Design review of a minibinder against a ferritin-like domain

The binder covers a helical surface of a ferritin-like domain-containing protein from Betaproteobacteria. Alanines and a glycine leave shallow stretches between larger hydrophobic side chains, with charged residues toward one end. The binder is a helical protein of 82 residues, and all mutations are made in it. Every structure and outcome here is computed, with effects on binding inferred from how the modelled complexes score rather than from measurement.

Target sequence: MASPREHLEDWLRDAYAMERQAETLLHAQLKRIDHYPHLQDRLRLHLDDTLGQQTLVKACLKRLGTAPSALKDAAARIAGYGQVASNMMAVDEVMKGALAGYAFVQVEIAAYTALVAAAQSAGEAEIVACCERLLQQERDMAAWLLRHLPDLTTAFLGRSAADCIDANR

Starting binder: SLKERAKLMTPQELVKEWFRIMNKAASDDSVTPSSVISQLEALLAESREKLKTASGKDAEIYRFLIDFSLLGIKEGEYIKAQ

Predicted structure:
């Protein structure tokens, strides 16, 4: 039977992979978006947060002395992340990209919420504090996206109605 | 070789190949980290080359391939080092 500590280790590894994925997606989004400066600025800020999240999760893993997943498990995770990103990439509209990005952040919120509980159960107070900080960063991103979605929508609809060739970007 | 075949692949065929590599590794115990790394390096190199002259949707596909091949290579190297 897996202990609370063993589950914490597995889920921290998943979170590390998830944050590596987030960095990749944020770089891709920033390369595609030209005409929505508020979104661009927030994505740049979130990229900085994501890089910091990778460092903190790696430190948590090092503190626990955990080993990496087996190749099959890592490949399954990466294939899954690739499917999510491929679906986001297939939507080449800024609006649909923002919606998919919001969904990805909600997955991160769920992951860190579970990690806080797992770290508490394992008696890992420093990891609890770390995961709570990372959870708050993702909540702030989700709240920002939701709050700014109306203005992004209005800007997109205005550019689309003006027959702007670059409205989706 | 995959390196040679990749030169002749469309962007969509390259994505399909990336998924084939990863899904095979996820399901087949005989697949090694070195084999995955080698195959992803072939896709990475070709995607970088094709990106130089790509635009629009094709460029986005090559950026996906670059990002996710790099991710797979780095994770494969981490596993190999253990």
């Amino acid at each position: 039977m897996a202990s609370p500590r063993e589950h914490l280790e597995d889920w921290l590894r998943d979170a590390y992979a998830m944050e590596r994925q987030a960095e990749t997606l944020l770089h891709a989004q920033l390369k595609r978006i030209d005409h929505y400066p508020h979104l661009q600025d927030r994505l740049r800020l979130h990229l900085d947060d994501t890089l910091g999240q990778q460092t903190l999760v790696k430190a948590c893993l090092k503190r626990l002395g955990t080993a990496p997943s087996a190749l099959k498990d890592a490949a399954a995770r990466i294939a899954g992340y690739g499917q999510v990103a491929s679906n986001m990439m297939a939507v080449d509209e800024v609006m649909k990209g923002a919606l998919a990005g919001y969904a990805f952040v909600q997955v991160e919120i769920a992951a860190y919420t579970a990690l806080v509980a797992a770290a508490q159960s394992a008696g890992e107070a420093e990891i609890v504090a770390c995961c709570e900080r990372l959870l708050q960063q993702e909540r702030d991103m989700a709240a920002w996206l939701l709050r700014h979605l109306p203005d992004l929508t209005t800007a997109f609809l205005g550019r689309s109605a003006a027959d702007c060739i670059d409205a989706n970007r | 070789s995959l390196k040679e075949r990749a030169k002749l692949m469309t962007p969509q065929e390259l994505v399909k190949e990336w998924f084939r590599i990863m899904n095979k590794a996820a399901s087949d115990d005989s697949v090694t980290p070195s084999s995955v790394i080698s195959q992803l390096e072939a896709l990475l190199a070709e995607s970088r080359e094709k990106l130089k002259t790509a635009s629009g949707k094709d460029a986005e596909i090559y950026r996906f391939l670059i990002d996710f091949s790099l991710l797979g290579i780095k994770e494969g190297e981490y596993i190999k080092a253990q």

At the start, binder Trp18, Phe19, Met22 and Ala26, on the second helix, lie along the target between Ala75 and Gln83. From the fourth helix, Phe64 and Phe68 cover the area around target Gly82 and Ala85, while Leu71 and Glu75 meet target Ile78. Binder Pro33 and Ile79 touch the target's Leu71, and the loop residue Asp29 forms a salt bridge with target Lys72. This is the first working design.

The first round puts methionine in place of Phe68 and glutamate in place of Leu71, and the variant is predicted to bind worse. It has no reliable placement on the target. The original ring covers target Tyr81, Gly82 and Ala85, and the leucine rests on target Ile78. Losing a flat ring or bringing a charge to a nonpolar contact could each be responsible. The working design is unchanged.

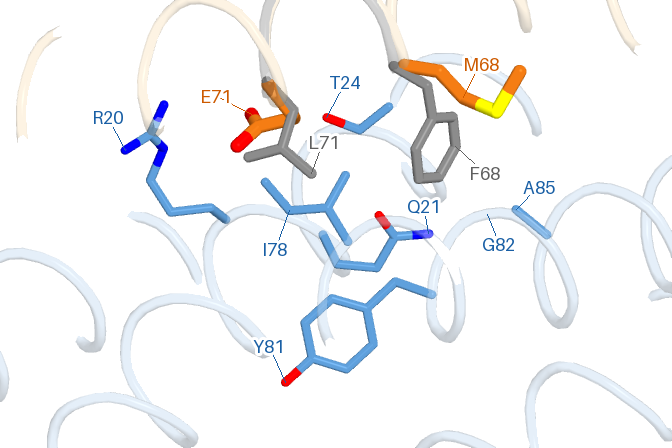
Met68 and Glu71 overlaid on the earlier pose near target Ile78, Tyr81, Gly82 and Ala85, with old side chains gray, new ones orange and target residues blue. Throughout, dashed lines are the polar contacts of just the one model drawn; the text follows the consensus of the predictions, so the two can differ.

With glycine in place of Leu8 and phenylalanine in place of Leu51, the design is superior by the score. Neither position, in the first and third helices respectively, holds a steady contact with the target before or after. Binder Asp29 gains a contact with target Asp10, but this does little to explain the result. Both mutations enter the working design.

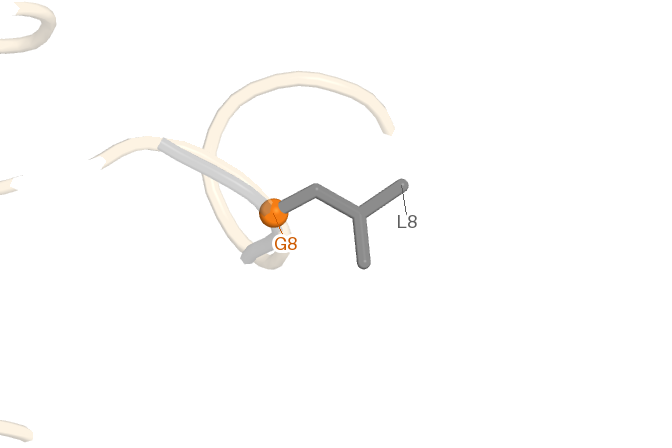
Glycine in place of Leu8, with the old binder overlaid on the new pose and no target residue near enough to draw.

Asparagine in place of Phe64, with glutamine in place of Leu71, gives far worse predicted binding. The phenylalanine lies on target Gly82 and Ala85 and the leucine on target Ile78, whereas the variant cannot be placed with confidence. Two polar amides probably cover this nonpolar surface poorly, and neither is kept.

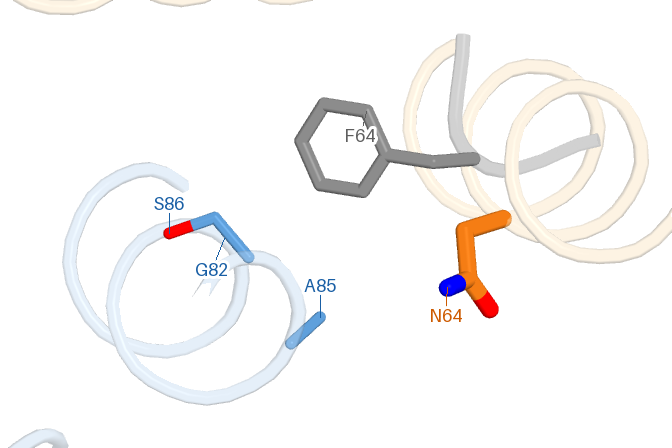
Asparagine in place of Phe64, beside target Gly82, Ala85 and Ser86.

The next round has glutamate in place of Asp29 and aspartate in place of Glu75, and is far inferior by the score. In the working design, Asp29 pairs with target Lys72 while sitting near the like charges of target Asp10 and Asp14. Glu75 pairs with target Arg77 and leans on Ile78. The variant preserves both charges yet has no dependable pose, which suggests that side-chain length matters at one or both sites. It is set aside.

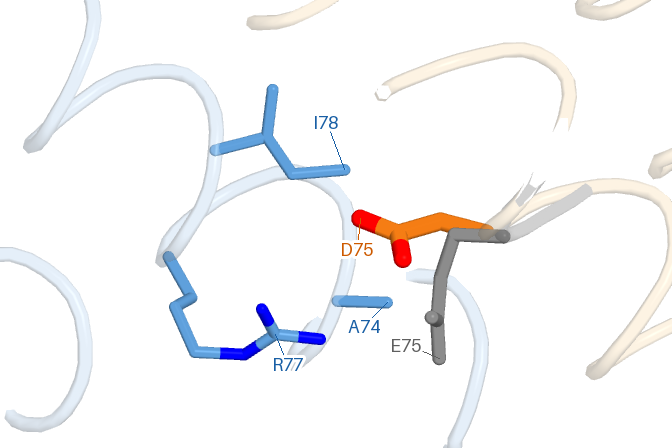
Aspartate in place of Glu75, overlaid on the earlier pose by target Ala74, Arg77 and Ile78.

Threonine in place of Met22 and valine in place of Ile79 are together predicted to bind far worse. Valine keeps the isoleucine's contacts with target Ala70 and Leu71. Threonine, however, only grazes target Ala75, Ile78 and Ala79, where methionine sits firmly against the first two, and binder Asp29 loses its contact with target Asp10. The short side chain at 22 is the likelier cause, although it is not isolated. Both mutations are dropped.

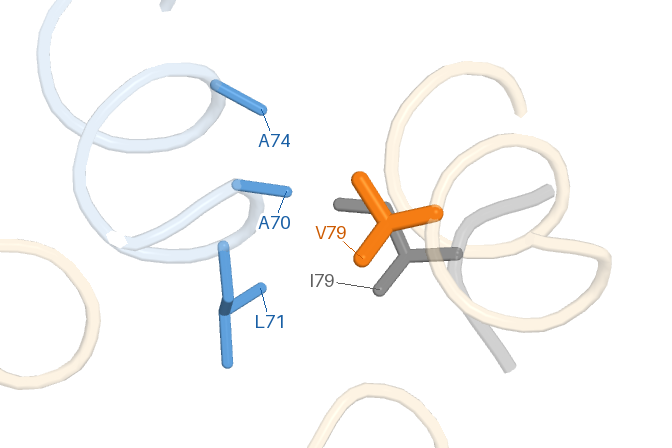
Valine in place of Ile79, next to target Ala70, Leu71 and Ala74.

A variant with histidine in place of Ser27 and glutamine in place of Asp28 is inferior by the score. Before and after, both positions just brush target Lys72, and 27 also brushes target Asp14. These faint contacts offer no clear explanation, though removing a negative charge near the lysine might contribute. The working design stands.

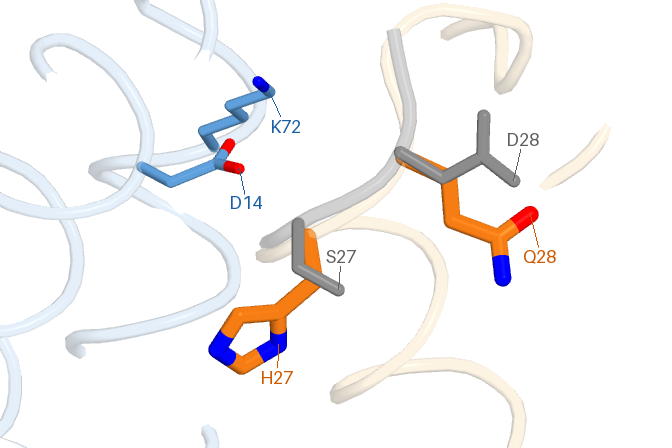
His27 and Gln28 in place of serine and aspartate, near target Asp14 and Lys72.

Predicted binding is worse with histidine in place of Phe19 and lysine in place of Leu71. Histidine forms a hydrogen bond to target Ser86 but gives up the phenylalanine's packing against Gly82, Gln83 and Ser86. Lysine scarcely reaches target Ile78, on which leucine rests. The new bond apparently does not repay the lost packing, and the pair is discarded.

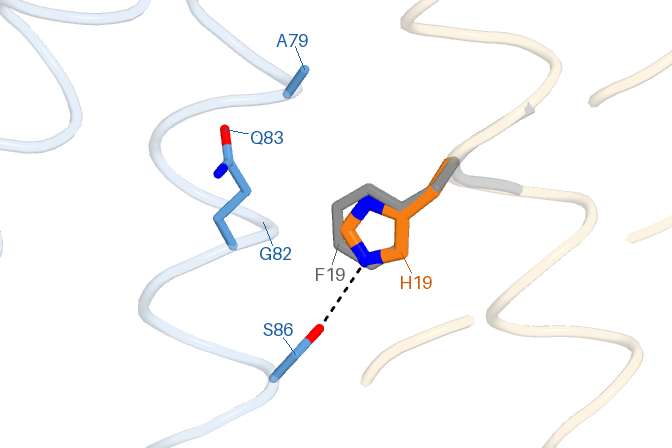
Histidine in place of Phe19, with target Ala79, Gly82, Gln83 and Ser86.

Putting arginine in place of Glu75 and threonine in place of Ile79 leaves the design far inferior by the score, with an uncertain pose. Arginine would set a positive charge where glutamate pairs with target Arg77. Threonine would bring a hydroxyl to the nonpolar contact with target Ala70 and Leu71. Either could do harm, and neither is carried forward.

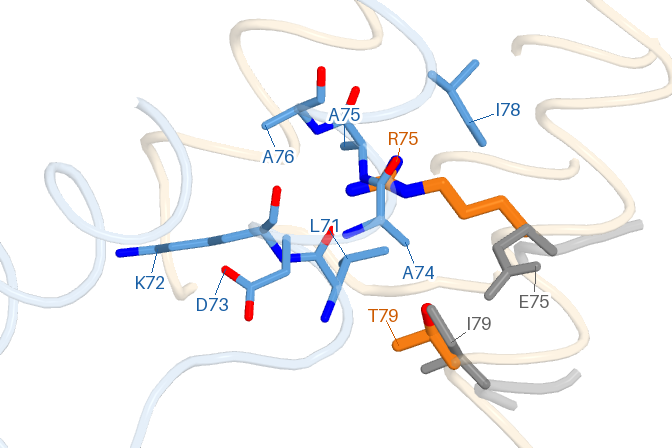
Arg75 and Thr79 overlaid on the earlier pose, along the target from Leu71 to Ile78.

With valine in place of Ala26 and tyrosine in place of Phe68, the binder is predicted to bind worse. Valine retains the contacts with target Ala75 and Ala76 and adds a backbone hydrogen bond to target Lys72. Tyrosine stays on target Tyr81 and Ala85 but leaves Gly82, and binder Asp29 loses its contact with target Asp10. The added bulk may disturb a close fit, so the working design's smaller residues could suit it better. They are retained.

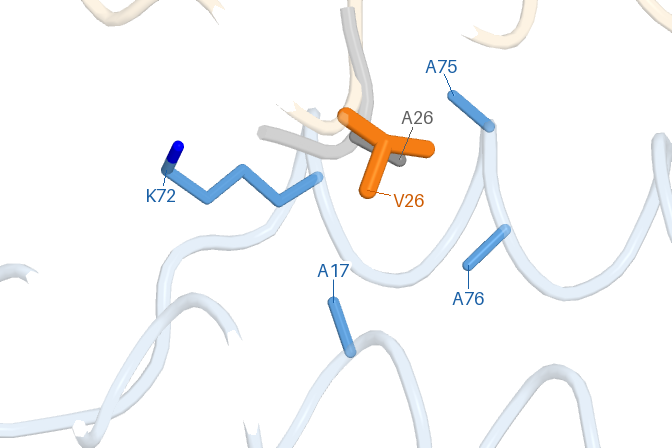
Valine in place of Ala26, among target Ala17, Lys72, Ala75 and Ala76.

Tryptophan in place of Pro33 and leucine in place of Phe68 make a variant that is far inferior by the score and cannot be reliably positioned. The compact proline, in the third helix, touches target Leu71, and a large indole may not fit there. Leucine, though hydrophobic, lacks the flat face that phenylalanine presents to target Tyr81, Gly82 and Ala85. The variant goes no further.

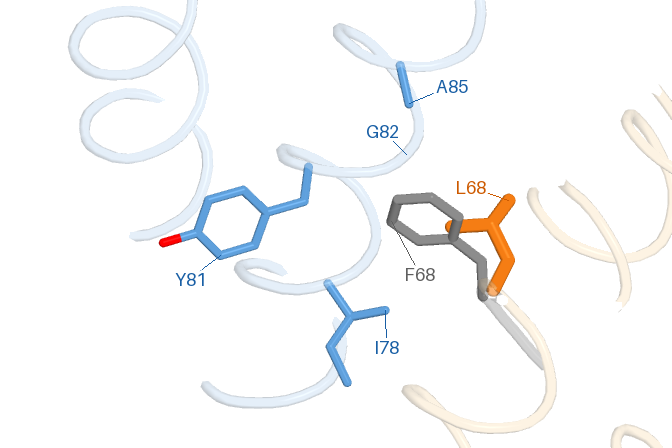
Leucine in place of Phe68, overlaid on the earlier pose by target Ile78, Tyr81, Gly82 and Ala85.

The following round combines lysine in place of Pro33 with arginine in place of Glu75, and predicted binding is far worse. No convincing pose emerges. Lysine puts a charge where proline meets target Leu71, and arginine again replaces the partner of target Arg77. Two poor results with this arginine point to charge repulsion without proving it. The working design remains as it is.

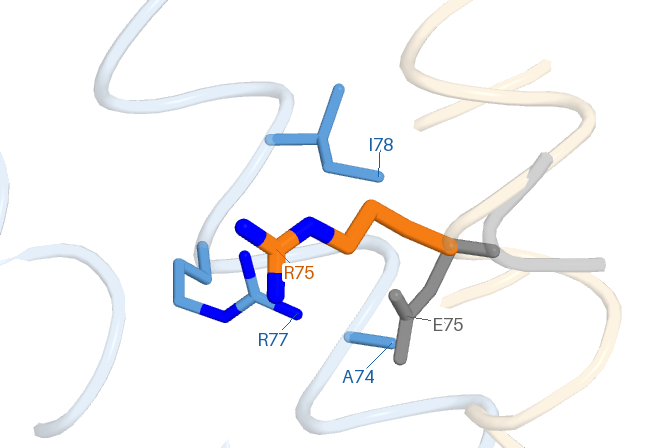
Arginine in place of Glu75, overlaid on the earlier pose near target Ala74, Arg77 and Ile78.

Tyrosine in place of Phe51, with asparagine in place of Phe68, is inferior by the score. Position 51 still has no lasting contact with the target. Asparagine only skims target Ile78 and loses the ring's packing on Tyr81, Gly82 and Ala85, which is the more probable cause. Neither mutation is adopted.

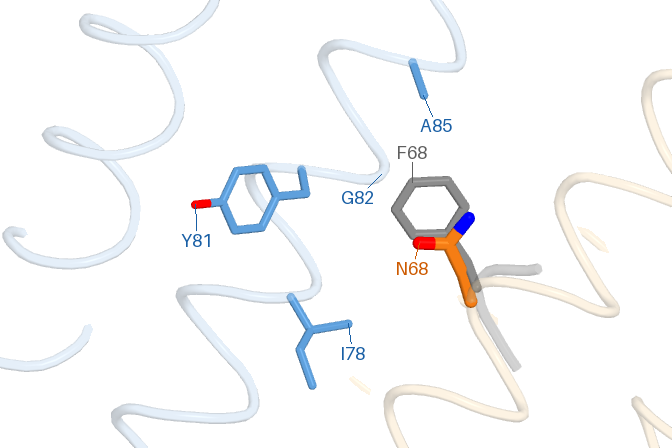
Asparagine in place of Phe68, facing target Ile78, Tyr81, Gly82 and Ala85.

The design with leucine in place of Met22 and alanine in place of Tyr78 is predicted to bind better. Leucine meets target Ala75 and Ile78 as methionine does, while binder position 78 has no steady target contact in either form. Leucine may fill the space with less flexibility than methionine and more reach than threonine, but the unchanged contacts cannot assign the gain. This becomes the working design.

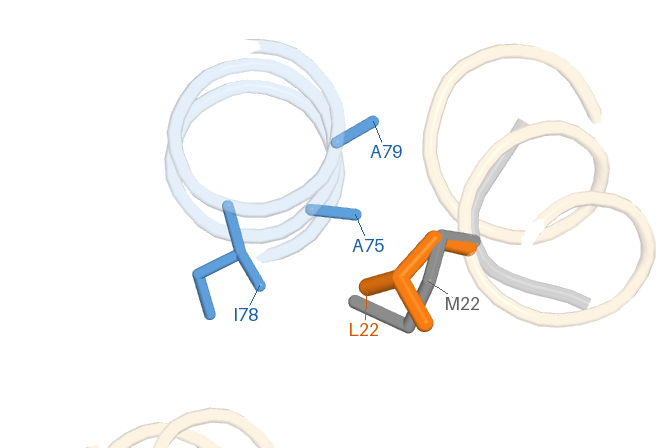
Leucine in place of Met22, against target Ala75, Ile78 and Ala79.

Asparagine in place of Asp29, together with aspartate in place of Glu75, is far inferior by the score. Asparagine avoids the like charges of target Asp10 and Asp14 and hydrogen-bonds to Asp10 and Lys72, but forfeits the salt bridge. Aspartate keeps the glutamate's contacts with target Arg77 and Ile78, although binder Phe68 comes off target Gly82. The lost charge pair may be costly, or the shorter acid may shift the helix. The pair is not kept.

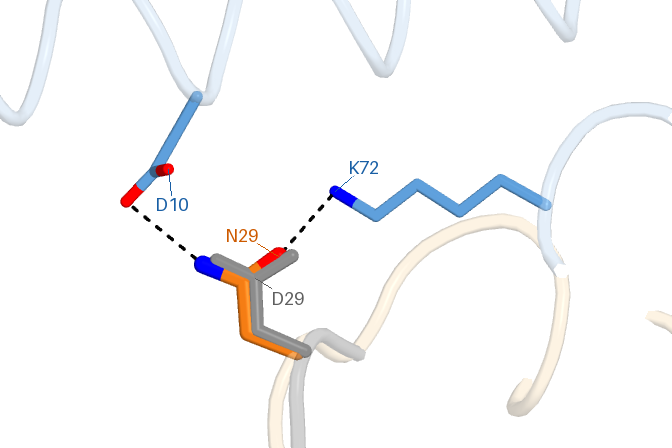
Asparagine in place of Asp29, by target Asp10 and Lys72.

Histidine in place of Phe64 and asparagine in place of Asp67 give better predicted binding. Histidine keeps the contact with target Ala85 but not Gly82, and position 67 has no steady contact before or after. Elsewhere, binder Glu60 gains a contact with target Met89, and binder Ile79 with target Ala70. A small resettling of the fourth helix could account for this. Given the earlier asparagine result, position 64 may tolerate polarity if it keeps a ring. Both mutations are carried forward.

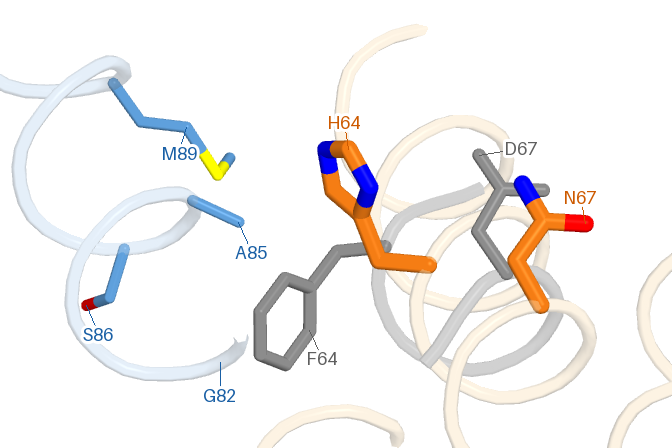
His64 and Asn67 in place of phenylalanine and aspartate, near target Gly82, Ala85, Ser86 and Met89.

This last working design is the best overall, far superior to the start by the score and with a confidently predicted interface. It carries Gly8, Leu22, Phe51, His64, Asn67 and Ala78.

Final binder: SLKERAKGMTPQELVKEWFRILNKAASDDSVTPSSVISQLEALLAESREKFKTASGKDAEIYRHLINFSLLGIKEGEAIKAQ

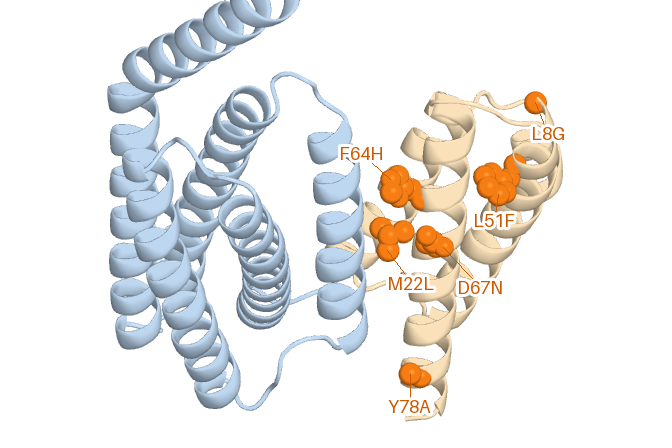
The whole final complex, with the target pale blue, the binder pale orange and side chains that differ from the start as orange spheres.

Because the mutations come in pairs, the preference at any single position is an inference. The predictions favor a binder that surrounds target Ile78 with hydrophobic side chains, here Trp18, Leu22 and Leu71, and lays aromatic rings over the shallow area around target Gly82 and Ala85. Phenylalanine is preferred at binder positions 19 and 68, while histidine serves at 64, with Glu60 and Ile61 reaching target Met89. At the other end, the models favor a small Ala26 against target Ala75 and Ala76, and Pro33 and Ile79 against target Leu71. They also favor acids of particular length, Asp29 for target Lys72 and Glu75 for target Arg77. The changes they disfavor are polar or charged residues at binder position 71, a short polar residue at 22, loss of the ring at 64 or 68, a positive charge at 75, and any trade of packing or a salt bridge for hydrogen bonds.